Target, a DUF4261 domain-containing protein from Gammaproteobacteria: MTMLFYGFDKYEVEGVAGVWMRTYGAQAYGLPDFAALAEGHHEGERYSGVFNNILAYLRQSGAAMAAGHTMQIGETTYMKLREPAENEYYLQGPGTTLVAELIESDQVNH

Starting design, an 87-residue minibinder: NSINIENPAAIEEEIEELEEELAELLAKLPKNEERYHELEFYAYDDNGNRVRIALTIPSTKDVELIDQIISVAFRIIQRKFELKIAQ

In silico complex, binder last:
Amino acid sequence: MTMLFYGFDKYEVEGVAGVWMRTYGAQAYGLPDFAALAEGHHEGERYSGVFNNILAYLRQSGAAMAAGHTMQIGETTYMKLREPAENEYYLQGPGTTLVAELIESDQVNH
Amino acid sequence: NSINIENPAAIEEEIEELEEELAELLAKLPKNEERYHELEFYAYDDNGNRVRIALTIPSTKDVELIDQIISVAFRIIQRKFELKIAQ
């Protein structure tokens, strides 16, 4: 039996273009939460699906993710994880949050 | 009943107290703000039990207040889910 408690937060921040999408509550499973800056609500909704799938995978597999890791979210689409910047105070939560950013394919080579 | 589970009425009472706490926190939010948090909270299991809460609240620079609101909402969905499986 698996019981999941988690949340999603879509919001705009003054002075930041776009819509942040973040998960909330993954620390209950010993996992990080994820955040991404979307161009609008449609892309934000897509990221919620991506993060839901990644969290489910991590919880089932026992794998870990950290800043500096790259994750594949599509056939040719990748995101790189980083820690929140110091001025990104609005991403704070009860546990670790990792910011996911789209990267160019040549950055995946490493 | 051989299992030691909480009285559903007691869980309902706690949910009411949490919803009052949430209302007090929401009253501290700015009015007429153009930017919003669209919050969604989920609880579900492999047995088909599911509870969802959605909440739209105005933004504020007071990130601690936002975190408090999210925390209380999260506790509410936990208790609502526990109420559902206790019945």
């Amino acid at each position: 039996m698996t019981m999941l408690f988690y949340g999603f937060d879509k919001y705009e921040v003054e002075g930041v273009a776009g819509v942040w999408m973040r998960t909330y509550g993954a620390q209950a499973y010993g996992l990080p939460d994820f955040a991404a800056l979307a161009e609008g609500h449609h892309e934000g909704e897509r990221y919620s699906g991506v993060f839901n799938n990644i969290l489910a995978y991590l919880r089932q597999s026992g794998a870990a993710m950290a800043a500096g890791h790259t994750m594949q979210i599509g056939e040719t689409t990748y995101m790189k994880l980083r820690e929140p910047a110091e001025n990104e105070y609005y991403l704070q939560g009860p546990g670790t949050t990792l910011v996911a950013e789209l990267i160019e394919s040549d950055q995946v080579n490493h | 009943n051989s299992i030691n589970i909480e009285n559903p009425a007691a869980i309902e009472e706690e949910i009411e107290e949490l919803e009052e706490e949430l209302a007090e926190l929401l009253a501290k939010l700015p009015k007429n703000e153009e930017r919003y948090h669209e919050l969604e909270f989920y609880a579900y299991d492999d047995n088909g039990n599911r509870v969802r809460i959605a909440l739209t609240i105005p933004s504020t620079k007071d990130v601690e207040l936002i975190d408090q609101i999210i925390s209380v909402a999260f506790r509410i969905i936990q208790r609502k889910f526990e109420l559902k499986i206790a019945q």

The site centers on the target strand from L4 to Y11. The binder's first strand pairs with it, with E38, E40, Y42 and Y44 making backbone hydrogen bonds to target K10, F8, Y6 and L4, respectively. The binder's second helix lies across target M3, F5, Y24 and Y89. All structures here are modeled, so every effect on binding is a prediction rather than a measurement.

Each mutant is built on and compared with the reference, the best design so far. Substitutions are always in the binder.

## Mutant 1: H37R

Binder H37, in the strand, hydrogen-bonds to target D9 and rests against D9 and Y11. The predicted outcome of H37R for target engagement is a loss. Arginine forms a salt bridge with D9 but also approaches target R22, and that repulsion may outweigh the gain.

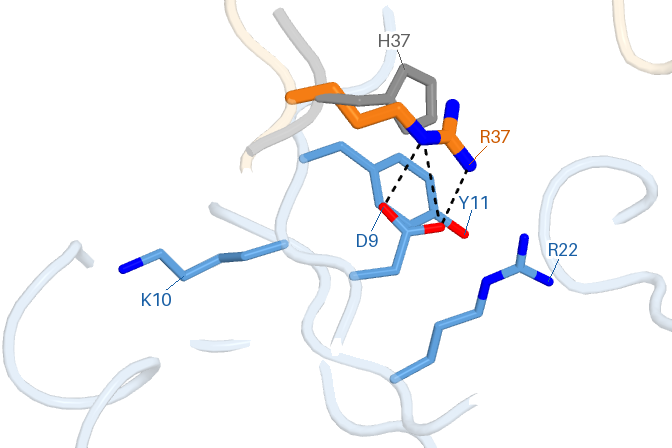
H37R, with the old side chain gray, the new one orange, and target D9, K10, Y11 and R22 blue. In every panel, a dashed line is a polar contact in that particular model; a bond that most other predictions lack is treated as absent in the text.

## Mutant 2: E38D

Binder E38 meets target K10 through backbone pairing, packing and a salt bridge. Modeling places E38D about level with the reference, which stays. The shorter aspartate loses only the salt bridge, suggesting that this charge pair contributes little.

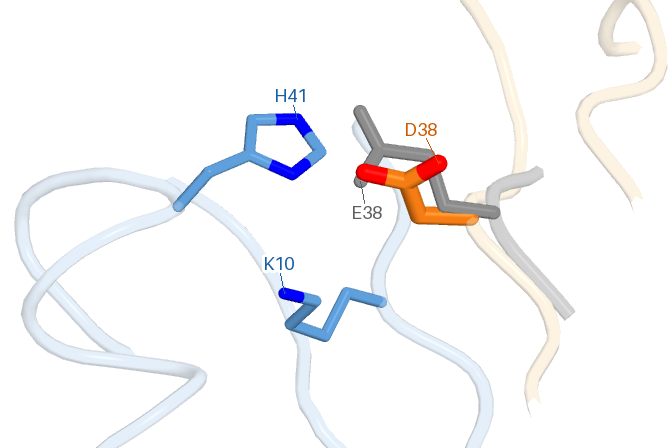
E38D with target K10 and H41.

## Mutant 3: F81E

Binder F81, in the second helix, sits on target M3 and F5. With F81E in place, the binder is predicted to underperform the reference. Glutamate finds no lasting contact, binder Y42 and Y44 stop packing against target Y6, and the backbone bond to target L4 goes. A charge probably suits this nonpolar patch poorly.

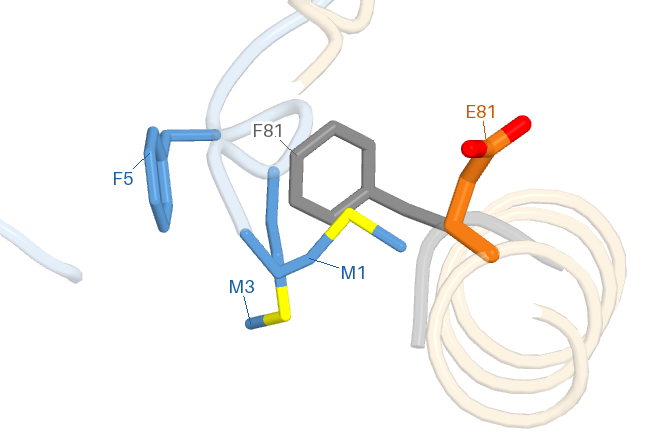
F81E with target M1, M3 and F5.

## Mutant 4: Y44H

Binder Y44 pairs with target L4, packs against L4 and Y6, and hydrogen-bonds to Y6. The computed outcome of Y44H is an improvement, and it becomes the reference. The smaller histidine ring keeps all these interactions, so the contacts do not explain the gain.

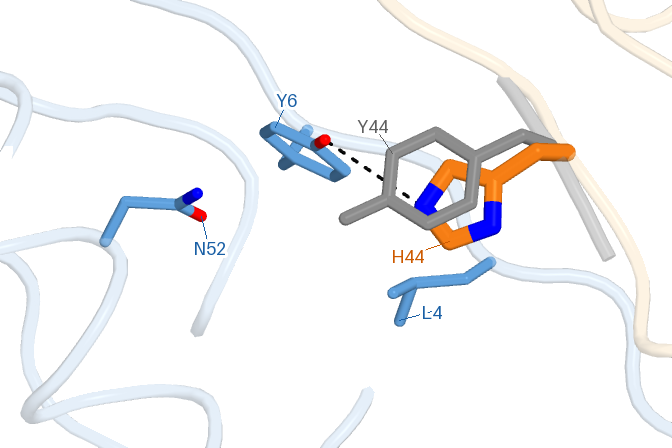
Y44H with target L4, Y6 and N52.

## Mutant 5: D45S+D67M+F74H

Binder loop residue D45 touches target M1 and M3. In the helix, D67 grazes target R22 and Q92, while F74 covers target F5, Y6, Y24 and G25. The prediction puts this mutant far below the reference.

M67 reaches target Y24 and G93, but S45 keeps only target M1, H74 keeps only target F5 and Y24, and H44 loses its hydrogen bond to target Y6. A polar ring at 74 may be costly among these aromatics, though its effect is not isolated.

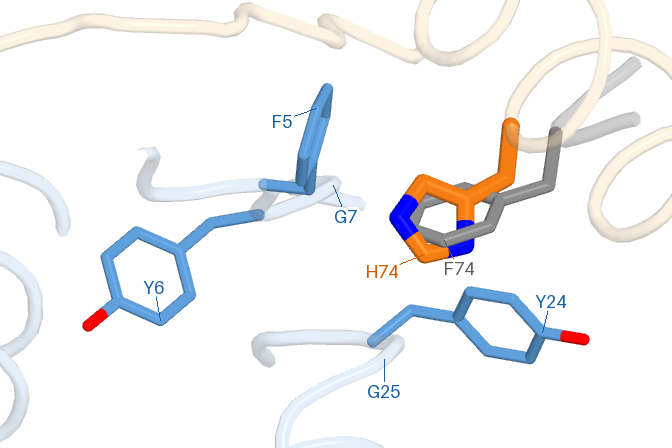
F74H with target F5, Y6, G7, Y24 and G25.

## Mutant 6: L39V+D46Q+F74W

Binder strand residue L39 rests on target D9, loop residue D46 brushes target T2, and F74 lies against the target's aromatic patch. With these substitutions, the binder is expected to fall far short of the reference. No reliable bound arrangement emerges, so contacts cannot identify the cause.

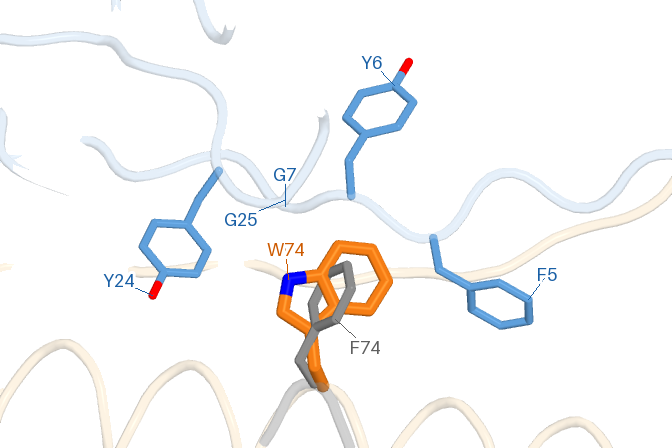
F74W with target F5, Y6, G7, Y24 and G25.

## Mutant 7: L39F+H44V+D67V

Binder L39 contacts target D9, H44 engages target L4 and Y6, and D67 skims target R22 and Q92. The predicted result for engagement is a large loss. F39 adds target Y24 and V67 reaches target G93 and P94, while V44 holds target L4 but gives up Y6. Losing the ring at 44 may contribute, as may extra bulk at 39.

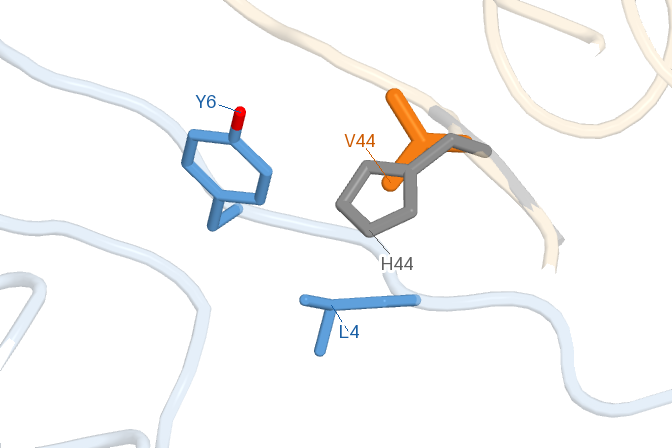
H44V with target L4 and Y6.

## Mutant 8: H37R

This substitution returns on the Y44H background, where binder H37 still bonds to target D9 and touches Y11. Modeling ranks it far below the reference. Arginine again bridges to D9 while sitting near target R22, so like-charge repulsion remains a plausible cause. Elsewhere, binder R35 gains a salt bridge to target E14 and V63 reaches target Q92, while D45 leaves target M1.

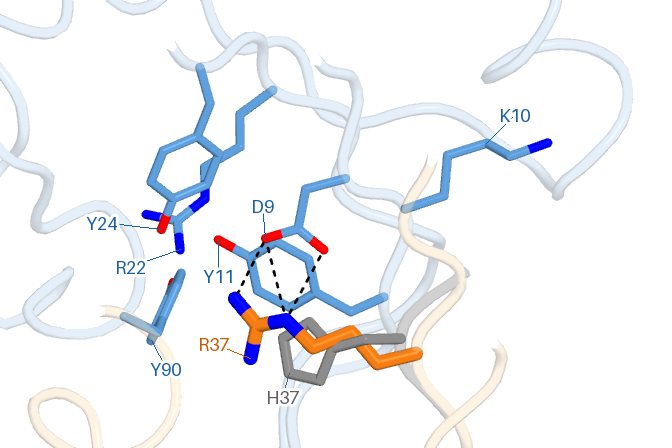
H37R with target D9, K10, Y11, R22, Y24 and Y90.

## Mutant 9: Y36M+F41D+Q78P

In the binder strand, Y36 lightly touches target K10, Y11 and E12, and F41 grazes target Y6 and G7. Helix residue Q78 leans on target F5. So changed, the binder is predicted to underperform the reference by a wide margin. Its placement becomes uncertain. Proline could disrupt the helix and aspartate could upset packing around 41, but neither is tested alone.

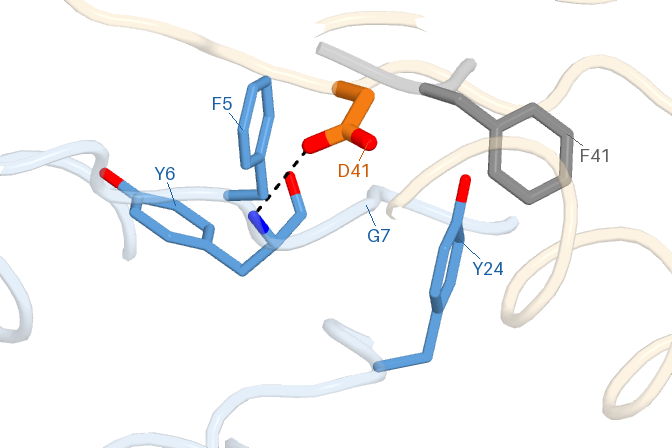
F41D with target F5, Y6, G7 and Y24.

## Mutant 10: Y42H+H44T+F74L

Binder Y42 lies against target Y6 and F8, H44 against target L4 and Y6, and F74 against target F5, Y6, Y24 and G25. The computed effect on engagement is a loss. H42 preserves the tyrosine's contacts, but T44 retains just its backbone bond and L74 touches only target Y24. Thinner packing around target Y6 is a possible reason.

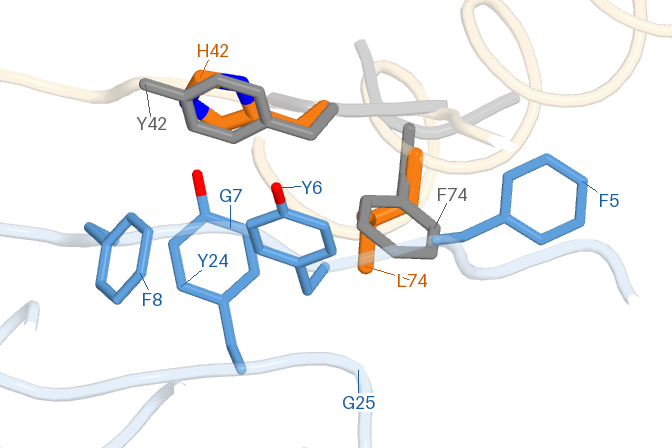
Y42H and F74L with target F5, Y6, F8 and Y24.

## Mutant 11: R35D+H37F+E64D

Binder loop residue R35 lies along target E12 and E14, H37 bonds to target D9, and helix residue E64 has no persistent target contact. The prediction places this combination far below the reference. It yields no dependable complex. Aspartate at 35 would face acidic neighbors and phenylalanine cannot supply the hydrogen bond to D9, so either could be responsible.

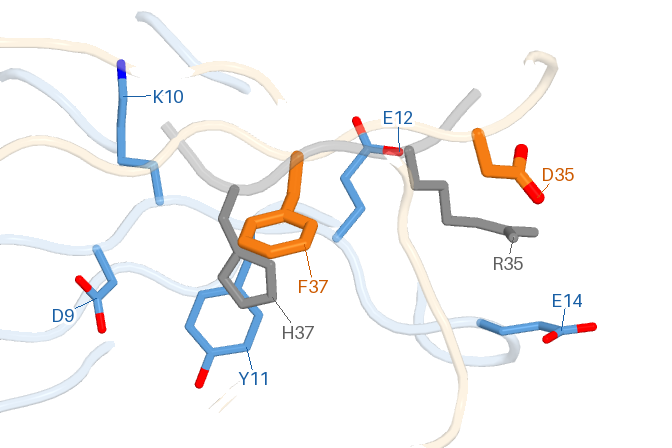
R35D and H37F with target D9, K10, Y11, E12 and E14.

## Mutant 12: L39F

Binder L39 packs against target D9. With L39F alone, the binder is expected to bind far less well than the reference. Phenylalanine still touches D9, leaving the loss unexplained by contacts, although the ring may be too bulky here. This substitution could account for much of mutant 7's result.

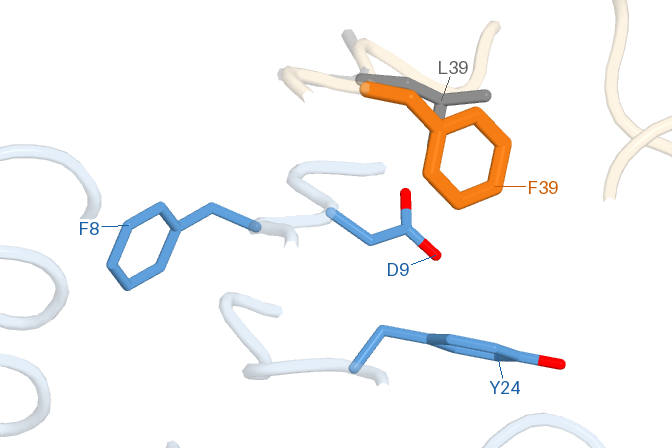
L39F with target F8, D9 and Y24.

## Mutant 13: R35Y+L39A+F81L

Binder R35 contacts target E12 and E14, L39 meets target D9, and F81 covers target M3 and F5. The modeled outcome is a large loss of engagement. The binder has no well-defined position on the target. Removing a complementary charge while shrinking two nonpolar side chains may weaken several parts of the interface at once.

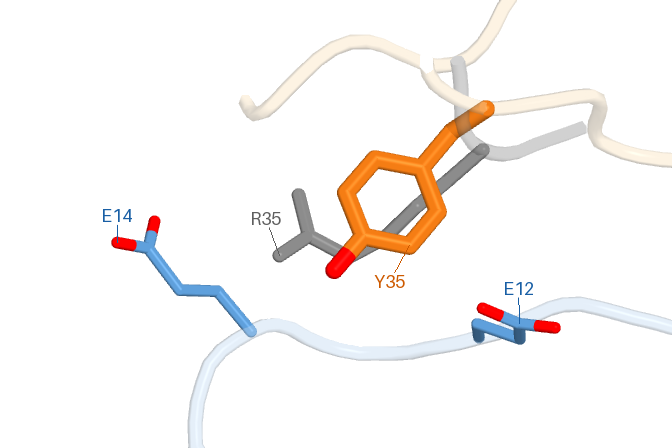
R35Y with target E12 and E14.

## Mutant 14: F81R

Binder F81 rests on the nonpolar side chains of target M3 and F5. Modeling puts F81R far below the reference. No trustworthy docked structure results. Taken with F81E, this suggests that the patch disfavors charge of either sign.

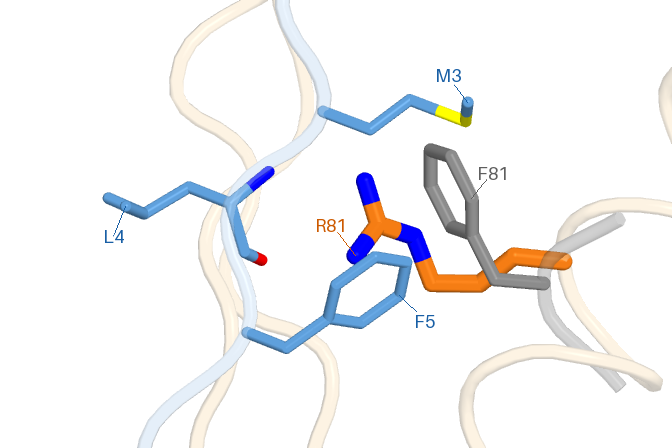
F81R laid onto the earlier design's pose, with target M3, L4 and F5.

## Mutant 15: Y42K

Binder Y42 pairs with the backbone of target Y6 and packs against Y6 and F8. Carrying Y42K, the binder is predicted to trail the reference. Lysine keeps the backbone bond but neither packing contact. Binder F41 gains target G7, while H44 loses target Y6 and D45 loses target M3. A flat ring probably fits these aromatic neighbors better than a flexible, charged chain.

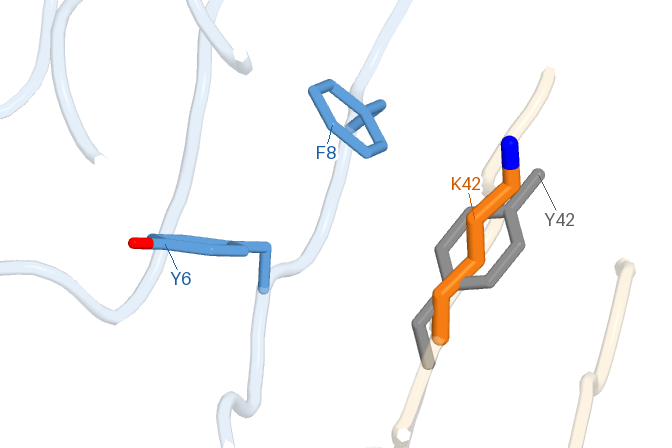
Y42K with target Y6 and F8.

## Mutant 16: Y36N

Binder Y36 makes only glancing contact with target K10, Y11 and E12. The predicted outcome of Y36N is essentially no change, and the reference stays. Asparagine is just as peripheral, which likely explains the tolerance.

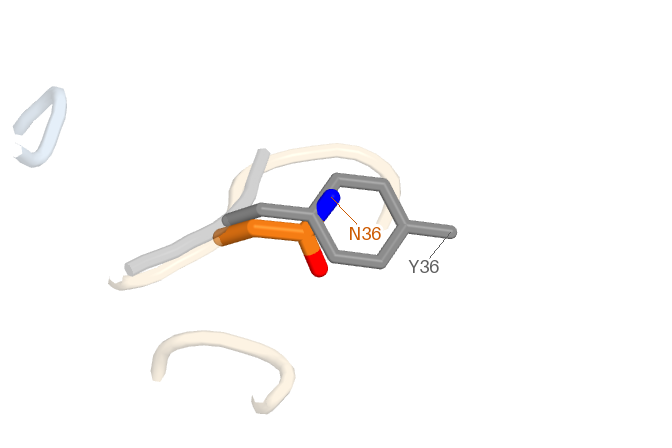
Y36N, with no target residue near enough to draw.

## Mutant 17: L39Y+E40D+V63I

Binder L39 touches target D9, E40 pairs with the backbone of target F8, and helix residue V63 sits on target Y89 and Y90. Computation places this mutant far below the reference. Its binding mode is unresolved. A ring at 39 echoes L39F, and aspartate is generally a poor strand former, but the effects cannot be separated.

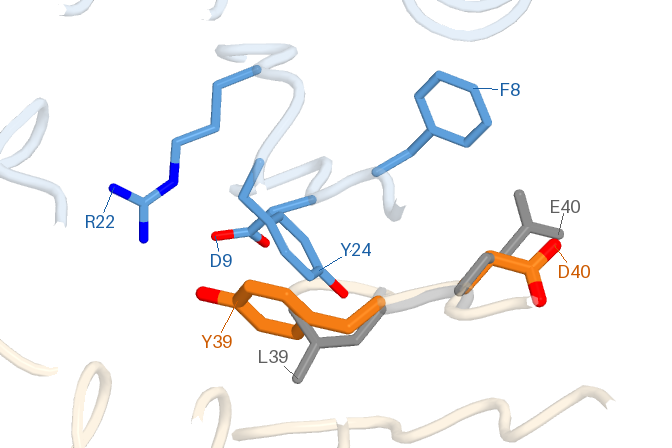
L39Y and E40D laid onto the earlier design's pose, with target F8, D9, R22 and Y24.

## Mutant 18: R35V+F41Y+I70L

Binder R35 meets target E12 and E14, F41 brushes target Y6 and G7, and helix residue I70 contacts target Y24. With all three replaced, the binder is expected to lag far behind the reference.

V35 keeps only target E12, L70 stays on target Y24, and Y41 presses against target F5, Y6 and G7. Binder F74 gains target G7, but Y42 loses its backbone bond and packing with target Y6, and A43 leaves target F5. The added hydroxyl at 41 may wedge the strands apart, though no mutant isolates it.

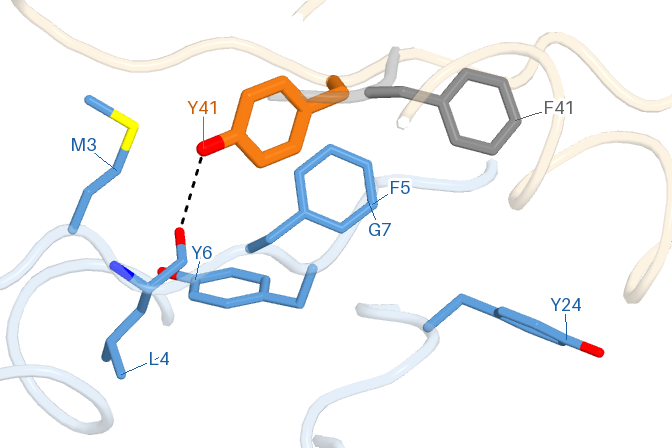
F41Y with target M3, L4, F5, Y6, G7 and Y24.

## Mutant 19: Y42H+I70V+F74L

Binder Y42 contacts target Y6 and F8, I70 touches target Y24, and F74 spans target F5, Y6, Y24 and G25. The predicted outcome for engagement is an improvement, and this mutant becomes the reference.

H42 and V70 keep their predecessors' contacts, while L74 touches only target Y6. Binder F41, A43 and K61 gain target G7, M3 and Y89, respectively, while D45 leaves target M1 and M3 and F81 leaves target F5. Smaller side chains may let the binder settle differently. Mutant 10 shares Y42H+F74L, so keeping H44, adding I70V, or both appear to make the difference.

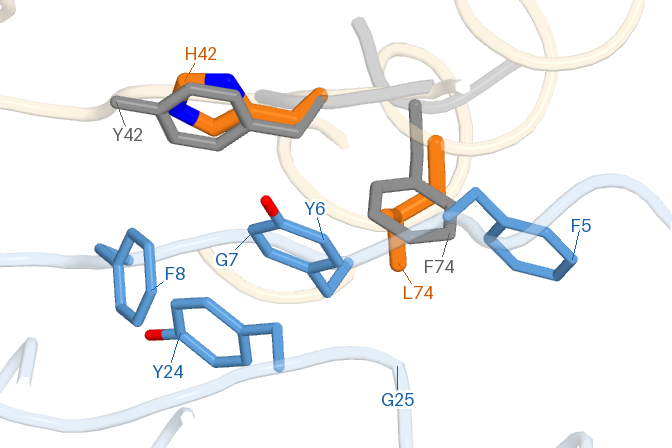
Y42H and F74L with target F5, Y6, G7, F8, Y24 and G25.

## The resulting design

The best design carries Y42H+Y44H+I70V+F74L. It has a confidently modeled interface and is predicted to bind far better than the starting design.

Final sequence: NSINIENPAAIEEEIEELEEELAELLAKLPKNEERYHELEFHAHDDNGNRVRIALTIPSTKDVELIDQIVSVALRIIQRKFELKIAQ

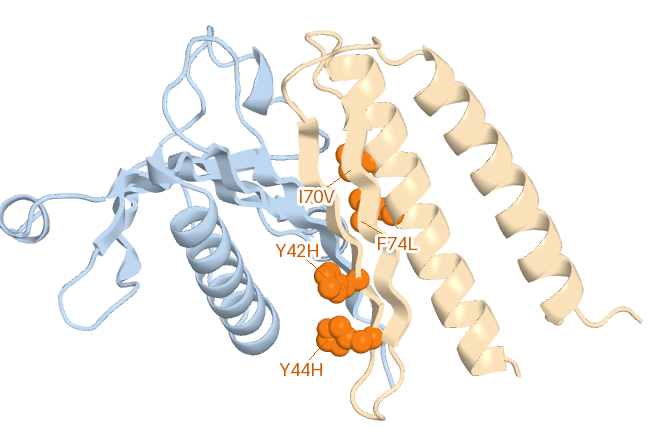
The final complex, with the target pale blue, the binder pale orange, and side chains that differ from the start as orange spheres.

## What the target favors

The predictions favor a binder strand whose positions 38, 40, 42 and 44 stay paired with target K10, F8, Y6 and L4. They favor rings at 42 and 44, around target Y6. Histidine serves at both, and Y44H is the only gain traced to a single substitution. Toward target D9, histidine is preferred to arginine at 37, and leucine to phenylalanine at 39. Binder R35 plausibly complements target E12 and E14, although it is never changed alone. Position 36 tolerates asparagine, and 38 tolerates aspartate.

On the helix, the models favor nonpolar side chains: F81 against target M3, V63 against target Y89, and, as part of the final combination, V70 and L74 against target Y24 and Y6. They disfavor either charge at 81 and lysine at 42. Polar replacements at 41, histidine or tryptophan at 74, and proline at 78 are also suspect, though only from combined substitutions. Overall, the predictions favor preserving strand pairing and the packing around target Y6 over adding contacts with bulkier side chains.